Side-chain replacements in a minibinder against a Planctomycetia penicillinase repressor

The target was the penicillinase repressor from Planctomycetia.

Target sequence: MSQQPELQITDAEWEVMLSVWEAKDQTAGEIIARVEPIRERSHRTVRTLLARLVEKGAVAVRVDGSRHLYSAAISRDECVRLAARSFTEQFFAGNLQSLLMHFVENETLSEKEVKELRQRLDERLTKKSQPKADQRTSRSSSTRRKKS

Starting binder sequence: SIEELQREYMELGERLYEAFSRVVERRGGSPEMERELREFKRFLERLSKRPPSADGLWSLLRAMERLIFKFIDYLQ

Structure prediction before any mutation:
Amino acid sequence: MSQQPELQITDAEWEVMLSVWEAKDQTAGEIIARVEPIRERSHRTVRTLLARLVEKGAVAVRVDGSRHLYSAAISRDECVRLAARSFTEQFFAGNLQSLLMHFVENETLSEKEVKELRQRLDERLTKKSQPKADQRTSRSSSTRRKKS
Amino acid sequence: SIEELQREYMELGERLYEAFSRVVERRGGSPEMERELREFKRFLERLSKRPPSADGLWSLLRAMERLIFKFIDYLQ
Repeated sequence: MSQQPELQITDAEWEVMLSVWEAKDQTAGEIIARVEPIRERSHRTVRTLLARLVEKGAVAVRVDGSRHLYSAAISRDECVRLAARSFTEQFFAGNLQSLLMHFVENETLSEKEVKELRQRLDERLTKKSQPKADQRTSRSSSTRRKKS
Repeated sequence: SIEELQREYMELGERLYEAFSRVVERRGGSPEMERELREFKRFLERLSKRPPSADGLWSLLRAMERLIFKFIDYLQ
């Protein structure tokens, strides 16, 4: 796969990717050593971020004896290209650009319009996790998985 | 290409800066919003003096997000 159409990387994950791009076939310890002094993130936090990046397809892992070796599965250029596409789709596909232009011209936004823009921004900032494919079709009420 | 994308997003950032600055000038003062605009303009100037790069474009996207968020807060 040369491209991931909906790869959404958080700021914390980007910090880890900066270390992953430094070399191929790094151990988790090598990656942690680069991140920890700069960001004061614990070993556990960085391992969690690494696992998320593997799940998202941004990092590949292979086994070499008793060690796991991590390499970037997406280039830095490809990663930022996808981020730019996501930014444009969220902020400027339709409503946001129109609202900004209307806003500049009239110096007013309704309370509803401000709330709507805020919701779009909050969704982008808090929901950069992977999309759940069949969430709506299941509609199960007997058991519900919740983030705690 | 990253160079083309960075050029496009630099232009977008400049449009946002000019539009938001115009509103802040008309509506009047928030020292915080004025500082955010000033810092964003300095960021664009620094970015324009370097070769295009993925890291530069990432930083630009984050700076624009921050500016938009701060501006929406200023309006409320």

All structures and changes in binding described here were predicted by computation, and none was confirmed by measurement.

Round 1 introduced L57A and E65F into the starting design, and the predicted effect was strongly negative. In the binder's third helix, Leu57 had rested on target Val80, while Glu65 had touched target Phe91 and formed a salt bridge with Arg124. The variant could not be placed reliably on the target. Shortening the leucine and removing the charge were both plausible causes, and the starting design remained the baseline.

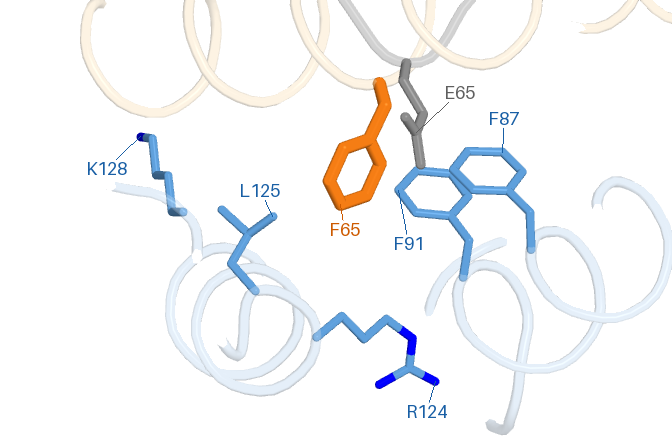
E65F is shown near target Phe87, Phe91 and Arg124, with the old side chain gray, the new one orange and target residues blue. Throughout, dashed lines are the polar contacts of just the one model drawn; the description keeps to bonds found in a majority of the models.

In round 2, E65L with L75V gave a large predicted loss. No dependable complex emerged. Leucine, like phenylalanine, could not supply the salt bridge at position 65, and valine shortened the binder side chain that had reached target Phe103 from the end of helix 3. Either might have been responsible.

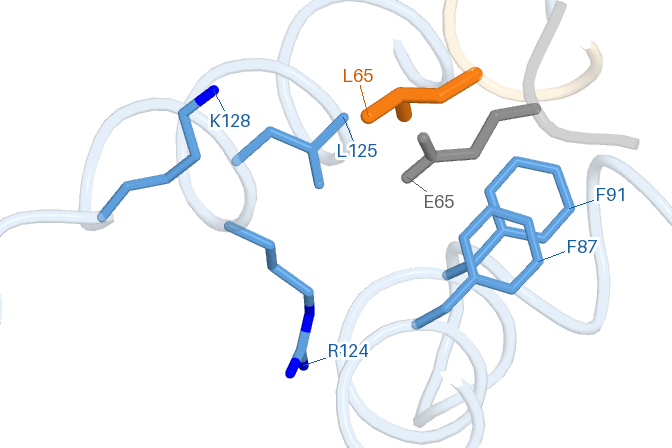
E65L is shown with target Phe87, Phe91 and Arg124.

Round 3 paired F20Q with L61I and was predicted to diminish binding. Binder Phe20, in helix 1, had no consistent target contact, whereas Leu61, in helix 3, lay against target Ala83, Ala84 and Phe87. The new binding geometry was uncertain. Isoleucine branches nearer the backbone and may have fitted less well, although a polar residue at position 20 could also have disturbed the binder's fold.

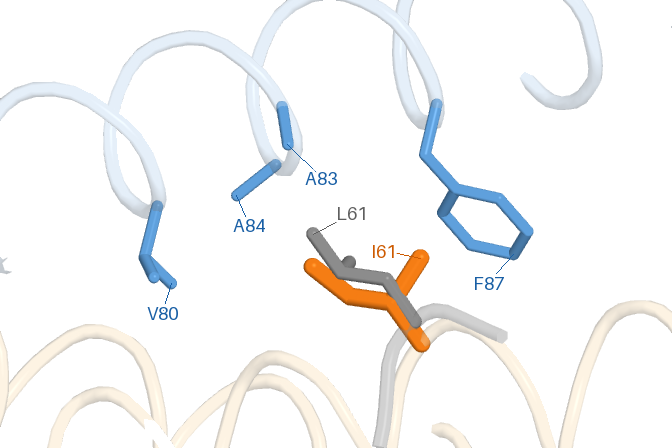
L61I is shown beside target Val80, Ala83, Ala84 and Phe87.

The predicted effect of I2V and L61D in round 4 was also negative. Valine trimmed binder Ile2, which had touched target Asp77 from the start of helix 1. Aspartate put a charge where Leu61 had met a nonpolar surface, which is generally costly, but the modelled complex was too uncertain to confirm that explanation.

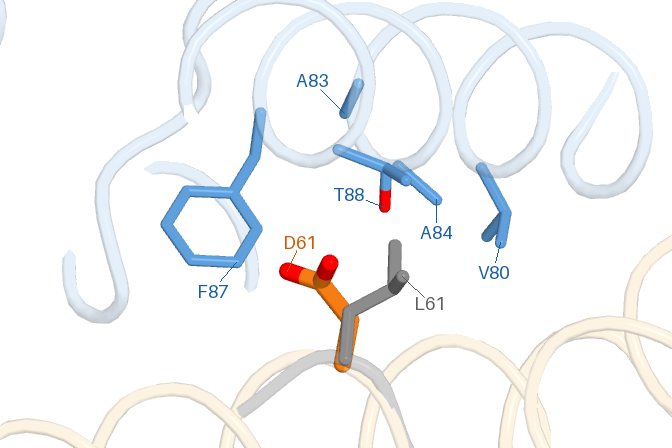
L61D is shown with target Ala83, Ala84, Phe87 and Thr88.

Round 5 tested I2N and W58V, which together were predicted to diminish binding sharply. Binder Trp58, in helix 3, had spread its large ring across target Ile9, Trp14 and Ala83, an area that valine was probably too small to cover. The variant had no well-defined placement, and the simultaneous change to the Ile2 side chain prevented attribution. The baseline was still the starting design.

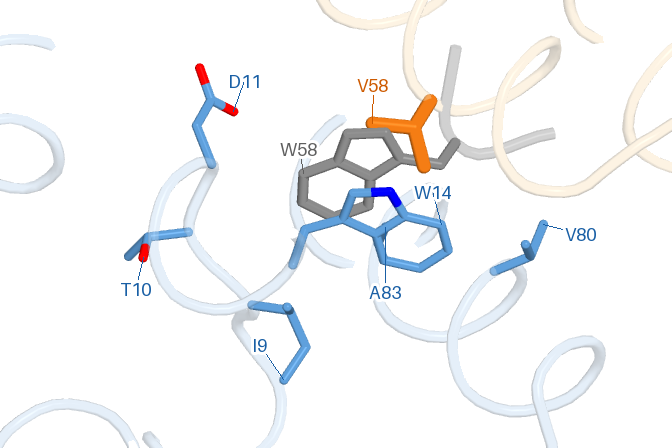
W58V is shown among target Ile9, Trp14, Val80 and Ala83.

In round 6, L5M and R62K produced a predicted gain. Binder Leu5, in helix 1, had packed against target Arg81, whereas methionine only grazed Arg81 and Ala84. In helix 3, Lys62 kept the arginine's salt bridge with target Asp11 and also packed against that residue, though it stayed near the like charge of target Lys128. Binder Phe69 additionally picked up target Phe91. A closer fit at Asp11 may have helped, but neither replacement was tested alone. Both entered the baseline.

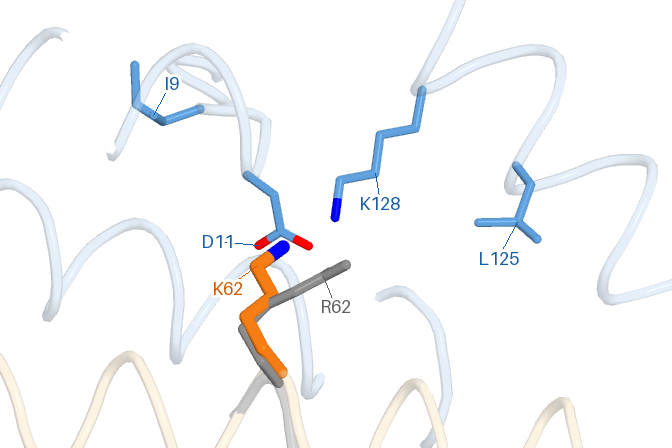
R62K is shown near target Ile9, Asp11, Leu125 and Lys128.

F69Y, the only replacement in round 7, was predicted to boost binding. The tyrosine, in binder helix 3, preserved the phenylalanine's contacts with target Phe91, Leu121 and Leu125 and added a hydrogen bond to target Gln90. The benefit probably came from giving the ring a hydroxyl that had a polar partner within reach. Tyr69 was carried forward.

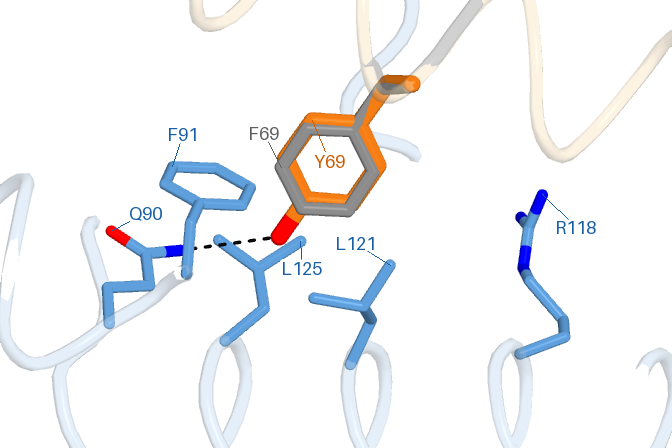
F69Y is shown with target Gln90, Phe91, Leu121 and Leu125.

Round 8 combined D55G and W58F, for a large predicted loss. Binder Asp55, near the start of helix 3, had formed a salt bridge with target Arg76, and Trp58 had covered target Ile9, Thr10, Trp14 and Ala83. The variant's position on the target was unresolved. Glycine removed the charge and tends to loosen helices, while phenylalanine offered a smaller ring, so both could have contributed.

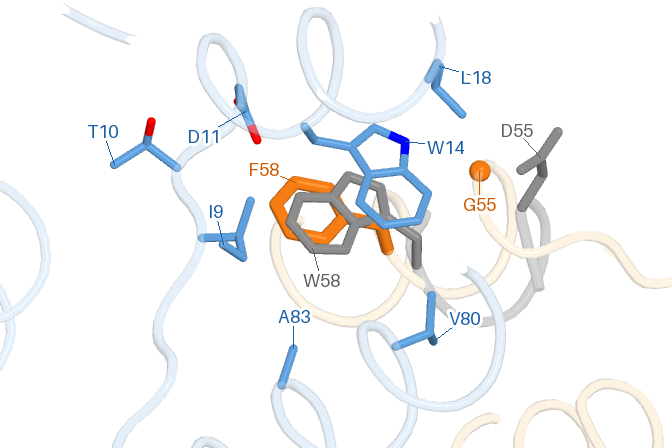
W58F and D55G are shown with target residues including Ile9, Thr10, Trp14 and Ala83.

For D55Y alone, in round 9, the predicted effect was strongly negative. No credible binding arrangement was obtained, but the outcome could be assigned to position 55. It suggested that the small acidic side chain mattered for pairing with target Arg76, although the bulk of tyrosine may have added to the cost.

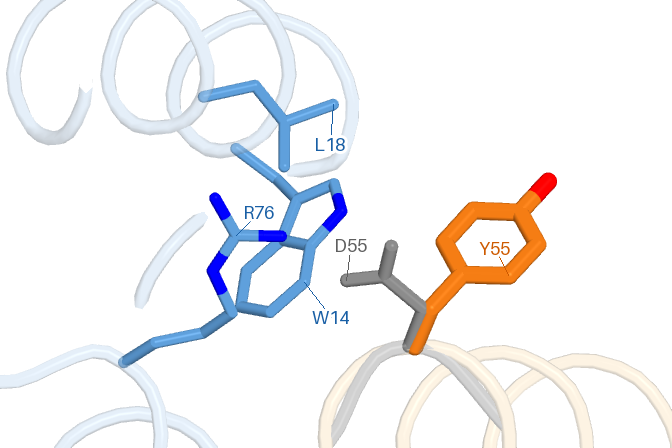
D55Y is shown laid onto the earlier design's pose, near target Trp14, Leu18 and Arg76.

Round 10 made L61N and Y69F and was predicted to diminish binding greatly. The complex could not be modelled with confidence. Reverting binder Tyr69 removed the hydroxyl that had bonded to target Gln90, undoing the replacement from round 7. Asparagine also brought a polar amide to the position facing target Ala83, Ala84 and Phe87, where it probably lacked good partners.

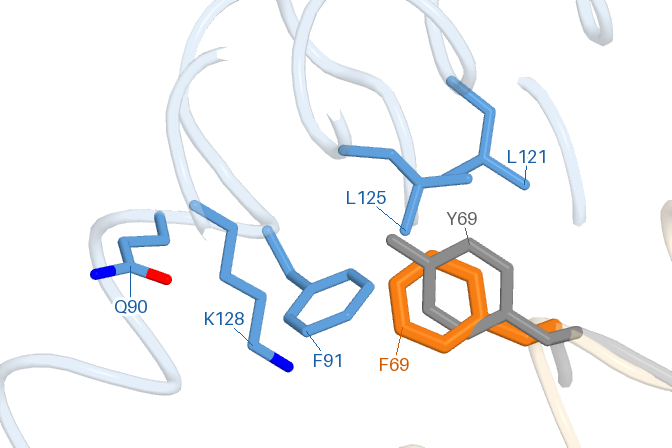
Y69F is shown beside target Gln90, Phe91, Leu121 and Leu125.

A large predicted loss followed A54K and L61F in round 11. Binder Ala54, at the start of helix 3, had sat against target Arg76 and Val80. Lysine could have crowded that site and repelled the arginine, and phenylalanine might have been too large for the space Leu61 had filled. Without a trustworthy structure, these possibilities could not be separated.

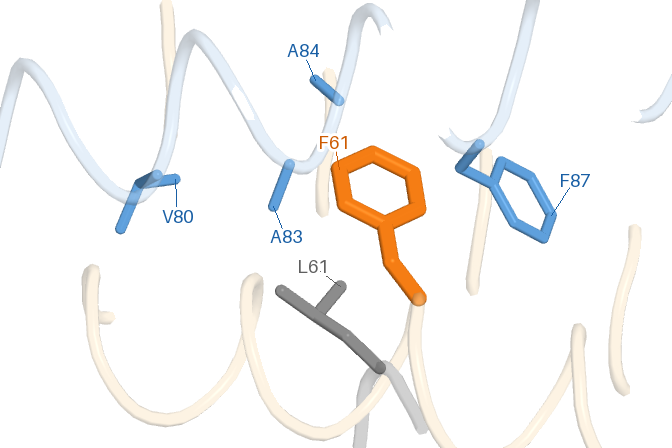
L61F is shown with target Val80, Ala83, Ala84 and Phe87.

In round 12, the predicted effect of I2M with D55K was strongly negative. Methionine altered the binder's contact point with target Asp77, and lysine reversed the charge facing target Arp76's guanidinium group. The variant's placement was unreliable, but the result agreed with the earlier indications that position 55 needed an acid.

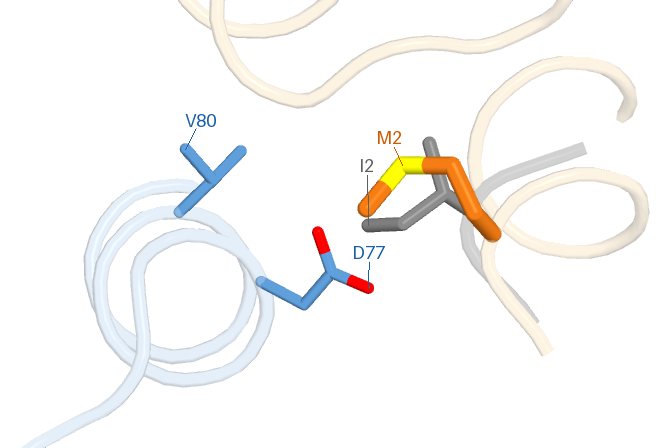
I2M is shown near target Asp77 and Val80.

Round 13 introduced K62P and F71W, which were predicted to diminish binding substantially. Binder Lys62 had lain against target Asp11, and Phe71, farther along helix 3, against target Phe103. No convincing complex was found. A mid-helix proline probably distorted the backbone as well as removing the charge, and the larger tryptophan could have added crowding.

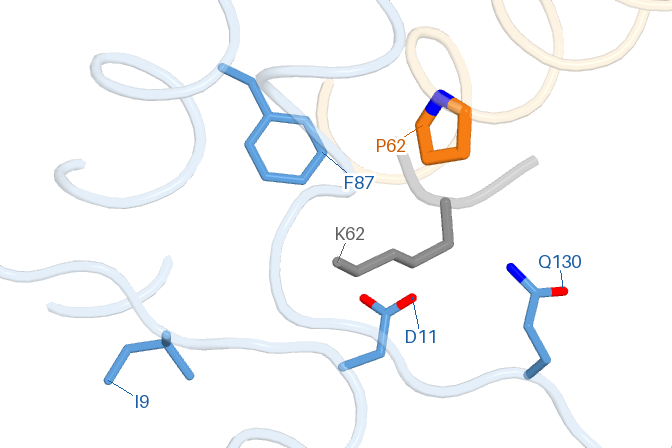
K62P is shown with target Ile9, Asp11 and Phe87.

L57E and Q76L gave a large predicted loss in round 14. Binder Glu57 still touched target Val80, as the leucine had. At the binder's C-terminus, Leu76 reached target Val114, Lys115 and Arg118, where glutamine had met only Arg118. The contacts alone did not explain the outcome, though holding a carboxylate against a valine may have been costly. The design from round 7 remained the baseline.

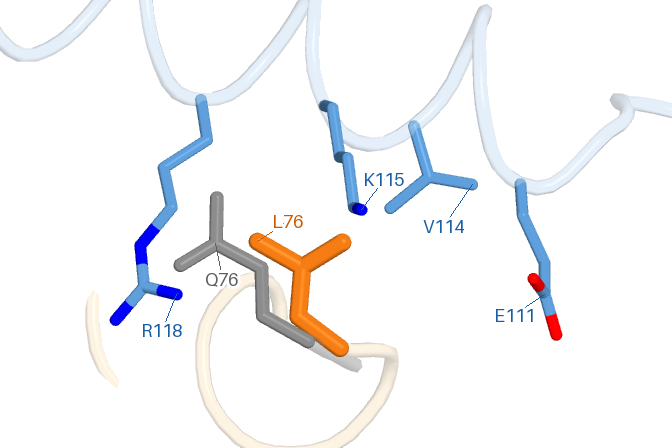
Q76L is shown beside target Glu111, Val114, Lys115 and Arg118.

Round 15 brought R15I and A54P, and the predicted effect was positive. The binder shifted on the target. In helix 1, Arg15 had only brushed target Met101, whereas Ile15 packed against target Arg120, Leu121 and Arg124. Binder Glu11 and Glu18 gained salt bridges with Arg124 and Arg120, respectively. In exchange, binder Ala19 lost its contact with target Val104, and binder Arg22 its salt bridge with target Glu107. Pro54 touched target Arg76 and Asp77, where alanine had touched Arg76 and Val80.

Removing a positive charge may have let helix 1 settle against the target's arginines, and proline is usually well tolerated at the start of a helix. Their separate contributions were unknown, and both joined the baseline.

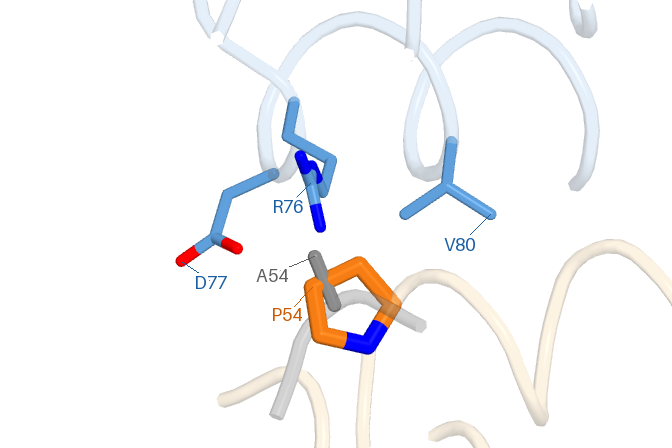
A54P is shown with target Arg76, Asp77 and Val80.

In round 16, I2Y and L57P were predicted to diminish binding markedly. The replaced binder residues had contacted target Asp77 and Val80, respectively, and the variant could not be positioned with any certainty. Proline at 57 lay farther into helix 3 than Pro54 and may have disrupted it, although the bulky tyrosine could not be excluded as a cause.

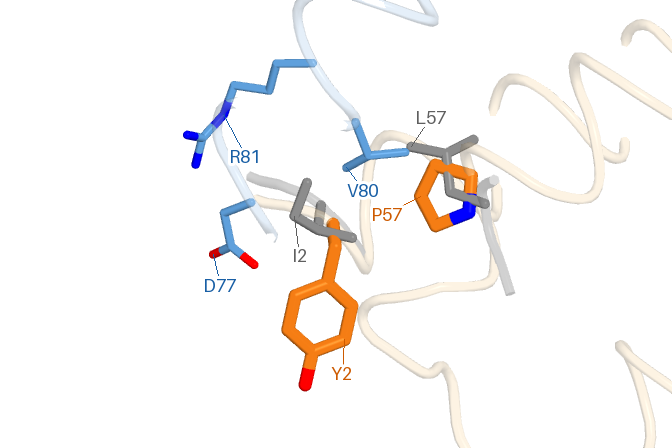
I2Y and L57P are shown laid onto the earlier design's pose, near target Asp77, Val80 and Arg81.

Round 17 tested W58V by itself and returned a large predicted loss. Binder Trp58 had still spanned target Ile9, Thr10, Trp14 and Ala83, and without it no reliable complex formed in the model. Together with the paired valine and phenylalanine variants, this suggested that the site needed the full breadth of the tryptophan ring.

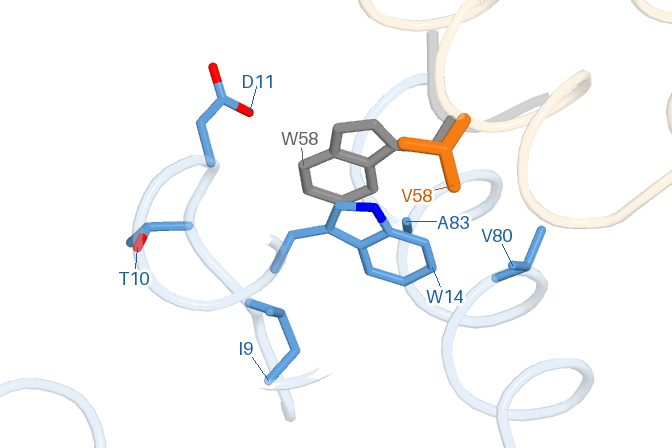
W58V is shown against target Ile9, Thr10, Trp14 and Ala83.

R50E and F71L, in round 18, were predicted to boost binding. Binder position 50, in a loop, made no consistent target contact with either side chain. Phe71 had also lacked one in the shifted baseline, whereas Leu71 packed against target Leu99 and Phe103. The smaller leucine may have suited this nonpolar patch better, but an indirect effect of the charge reversal remained possible. Both replacements were retained.

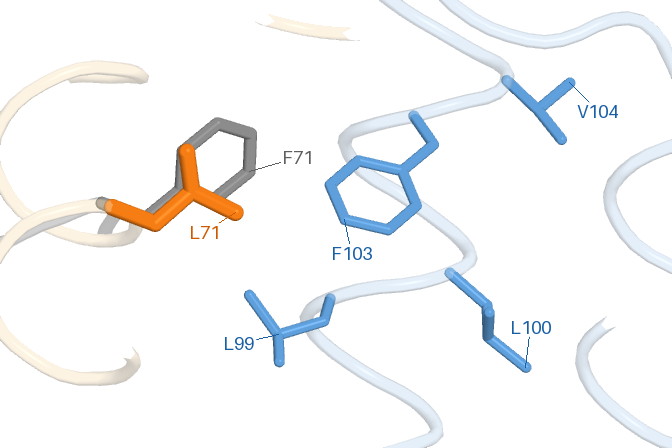
F71L is shown with target Leu99, Leu100, Phe103 and Val104.

Round 19 combined L61R with L75M, and the predicted effect was strongly negative. Binder Arg61 formed a salt bridge with target Asp11 and kept Ala83 and Phe87, but lost Ala84, while binder Trp58 lost target Thr10. Met75 retained the leucine's contacts with target His102 and Phe103 and added Asn106. The new interactions may not have offset the cost of placing a charged group in a nonpolar site. Neither replacement was kept.

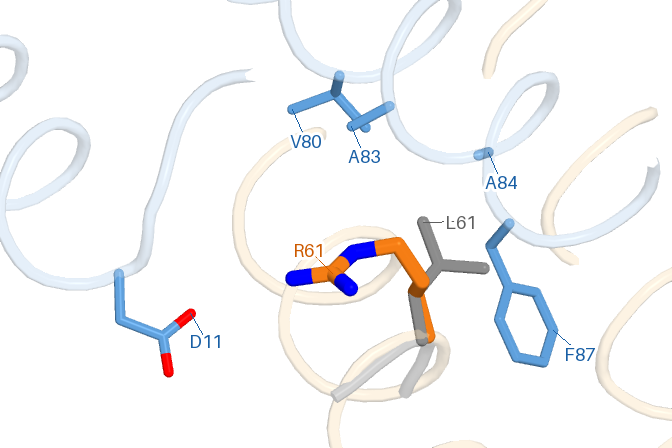
L61R is shown near target Asp11, Ala83, Ala84 and Phe87.

The best design overall came from round 18 and carried L5M, R15I, R50E, A54P, R62K, F69Y and F71L. It showed a large predicted gain over the starting design, and its interface was modelled with confidence.

Final binder sequence: SIEEMQREYMELGEILYEAFSRVVERRGGSPEMERELREFKRFLERLSKEPPSPDGLWSLLKAMERLIYKLIDYLQ

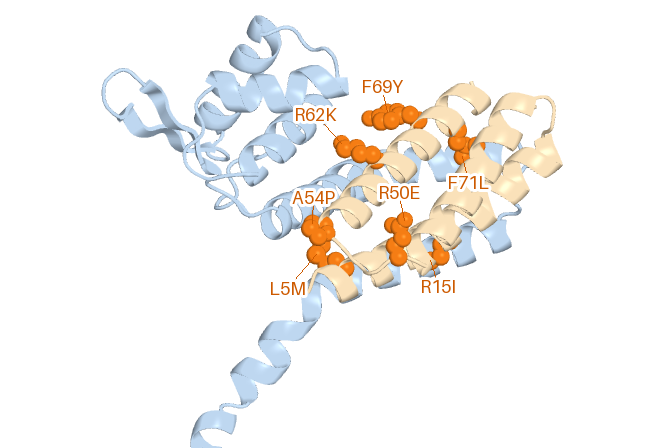
The whole final complex is shown with the target pale blue, the binder pale orange and the side chains that differ from the start as orange spheres.

The predictions favored a nonpolar face on binder helix 3, flanked by complementary charges. The clearest requirements, each tested by a single replacement, were tryptophan at 58 over target Ile9, Thr10, Trp14 and Ala83, and aspartate at 55 opposite target Arg76. Evidence from paired replacements favored leucine at 57 on target Val80, leucine at 61 on Ala83, Ala84 and Phe87, and lysine at 62 beside Asp11. Binder Met64, Glu65 and Ile68 also met target Phe87, while Leu71 and Leu75 packed around target Phe103. Tyrosine was favored at 69 before the binder shifted, but it was not part of the final interface.

On helix 1, the favored arrangement had a nonpolar Ile15 against target Arg120 and Leu121, with Glu11 and Glu18 pairing with target Arg124 and Arg120. Binder Tyr9, never varied, hydrogen-bonded to target Thr88 and the Ala84 backbone. The predictions disfavored shrinking Trp58, removing the acid at 55, and pairs of replacements that altered Leu57, Leu61 or Glu65. Proline was accepted at the start of helix 3, but designs carrying it farther in were disfavored.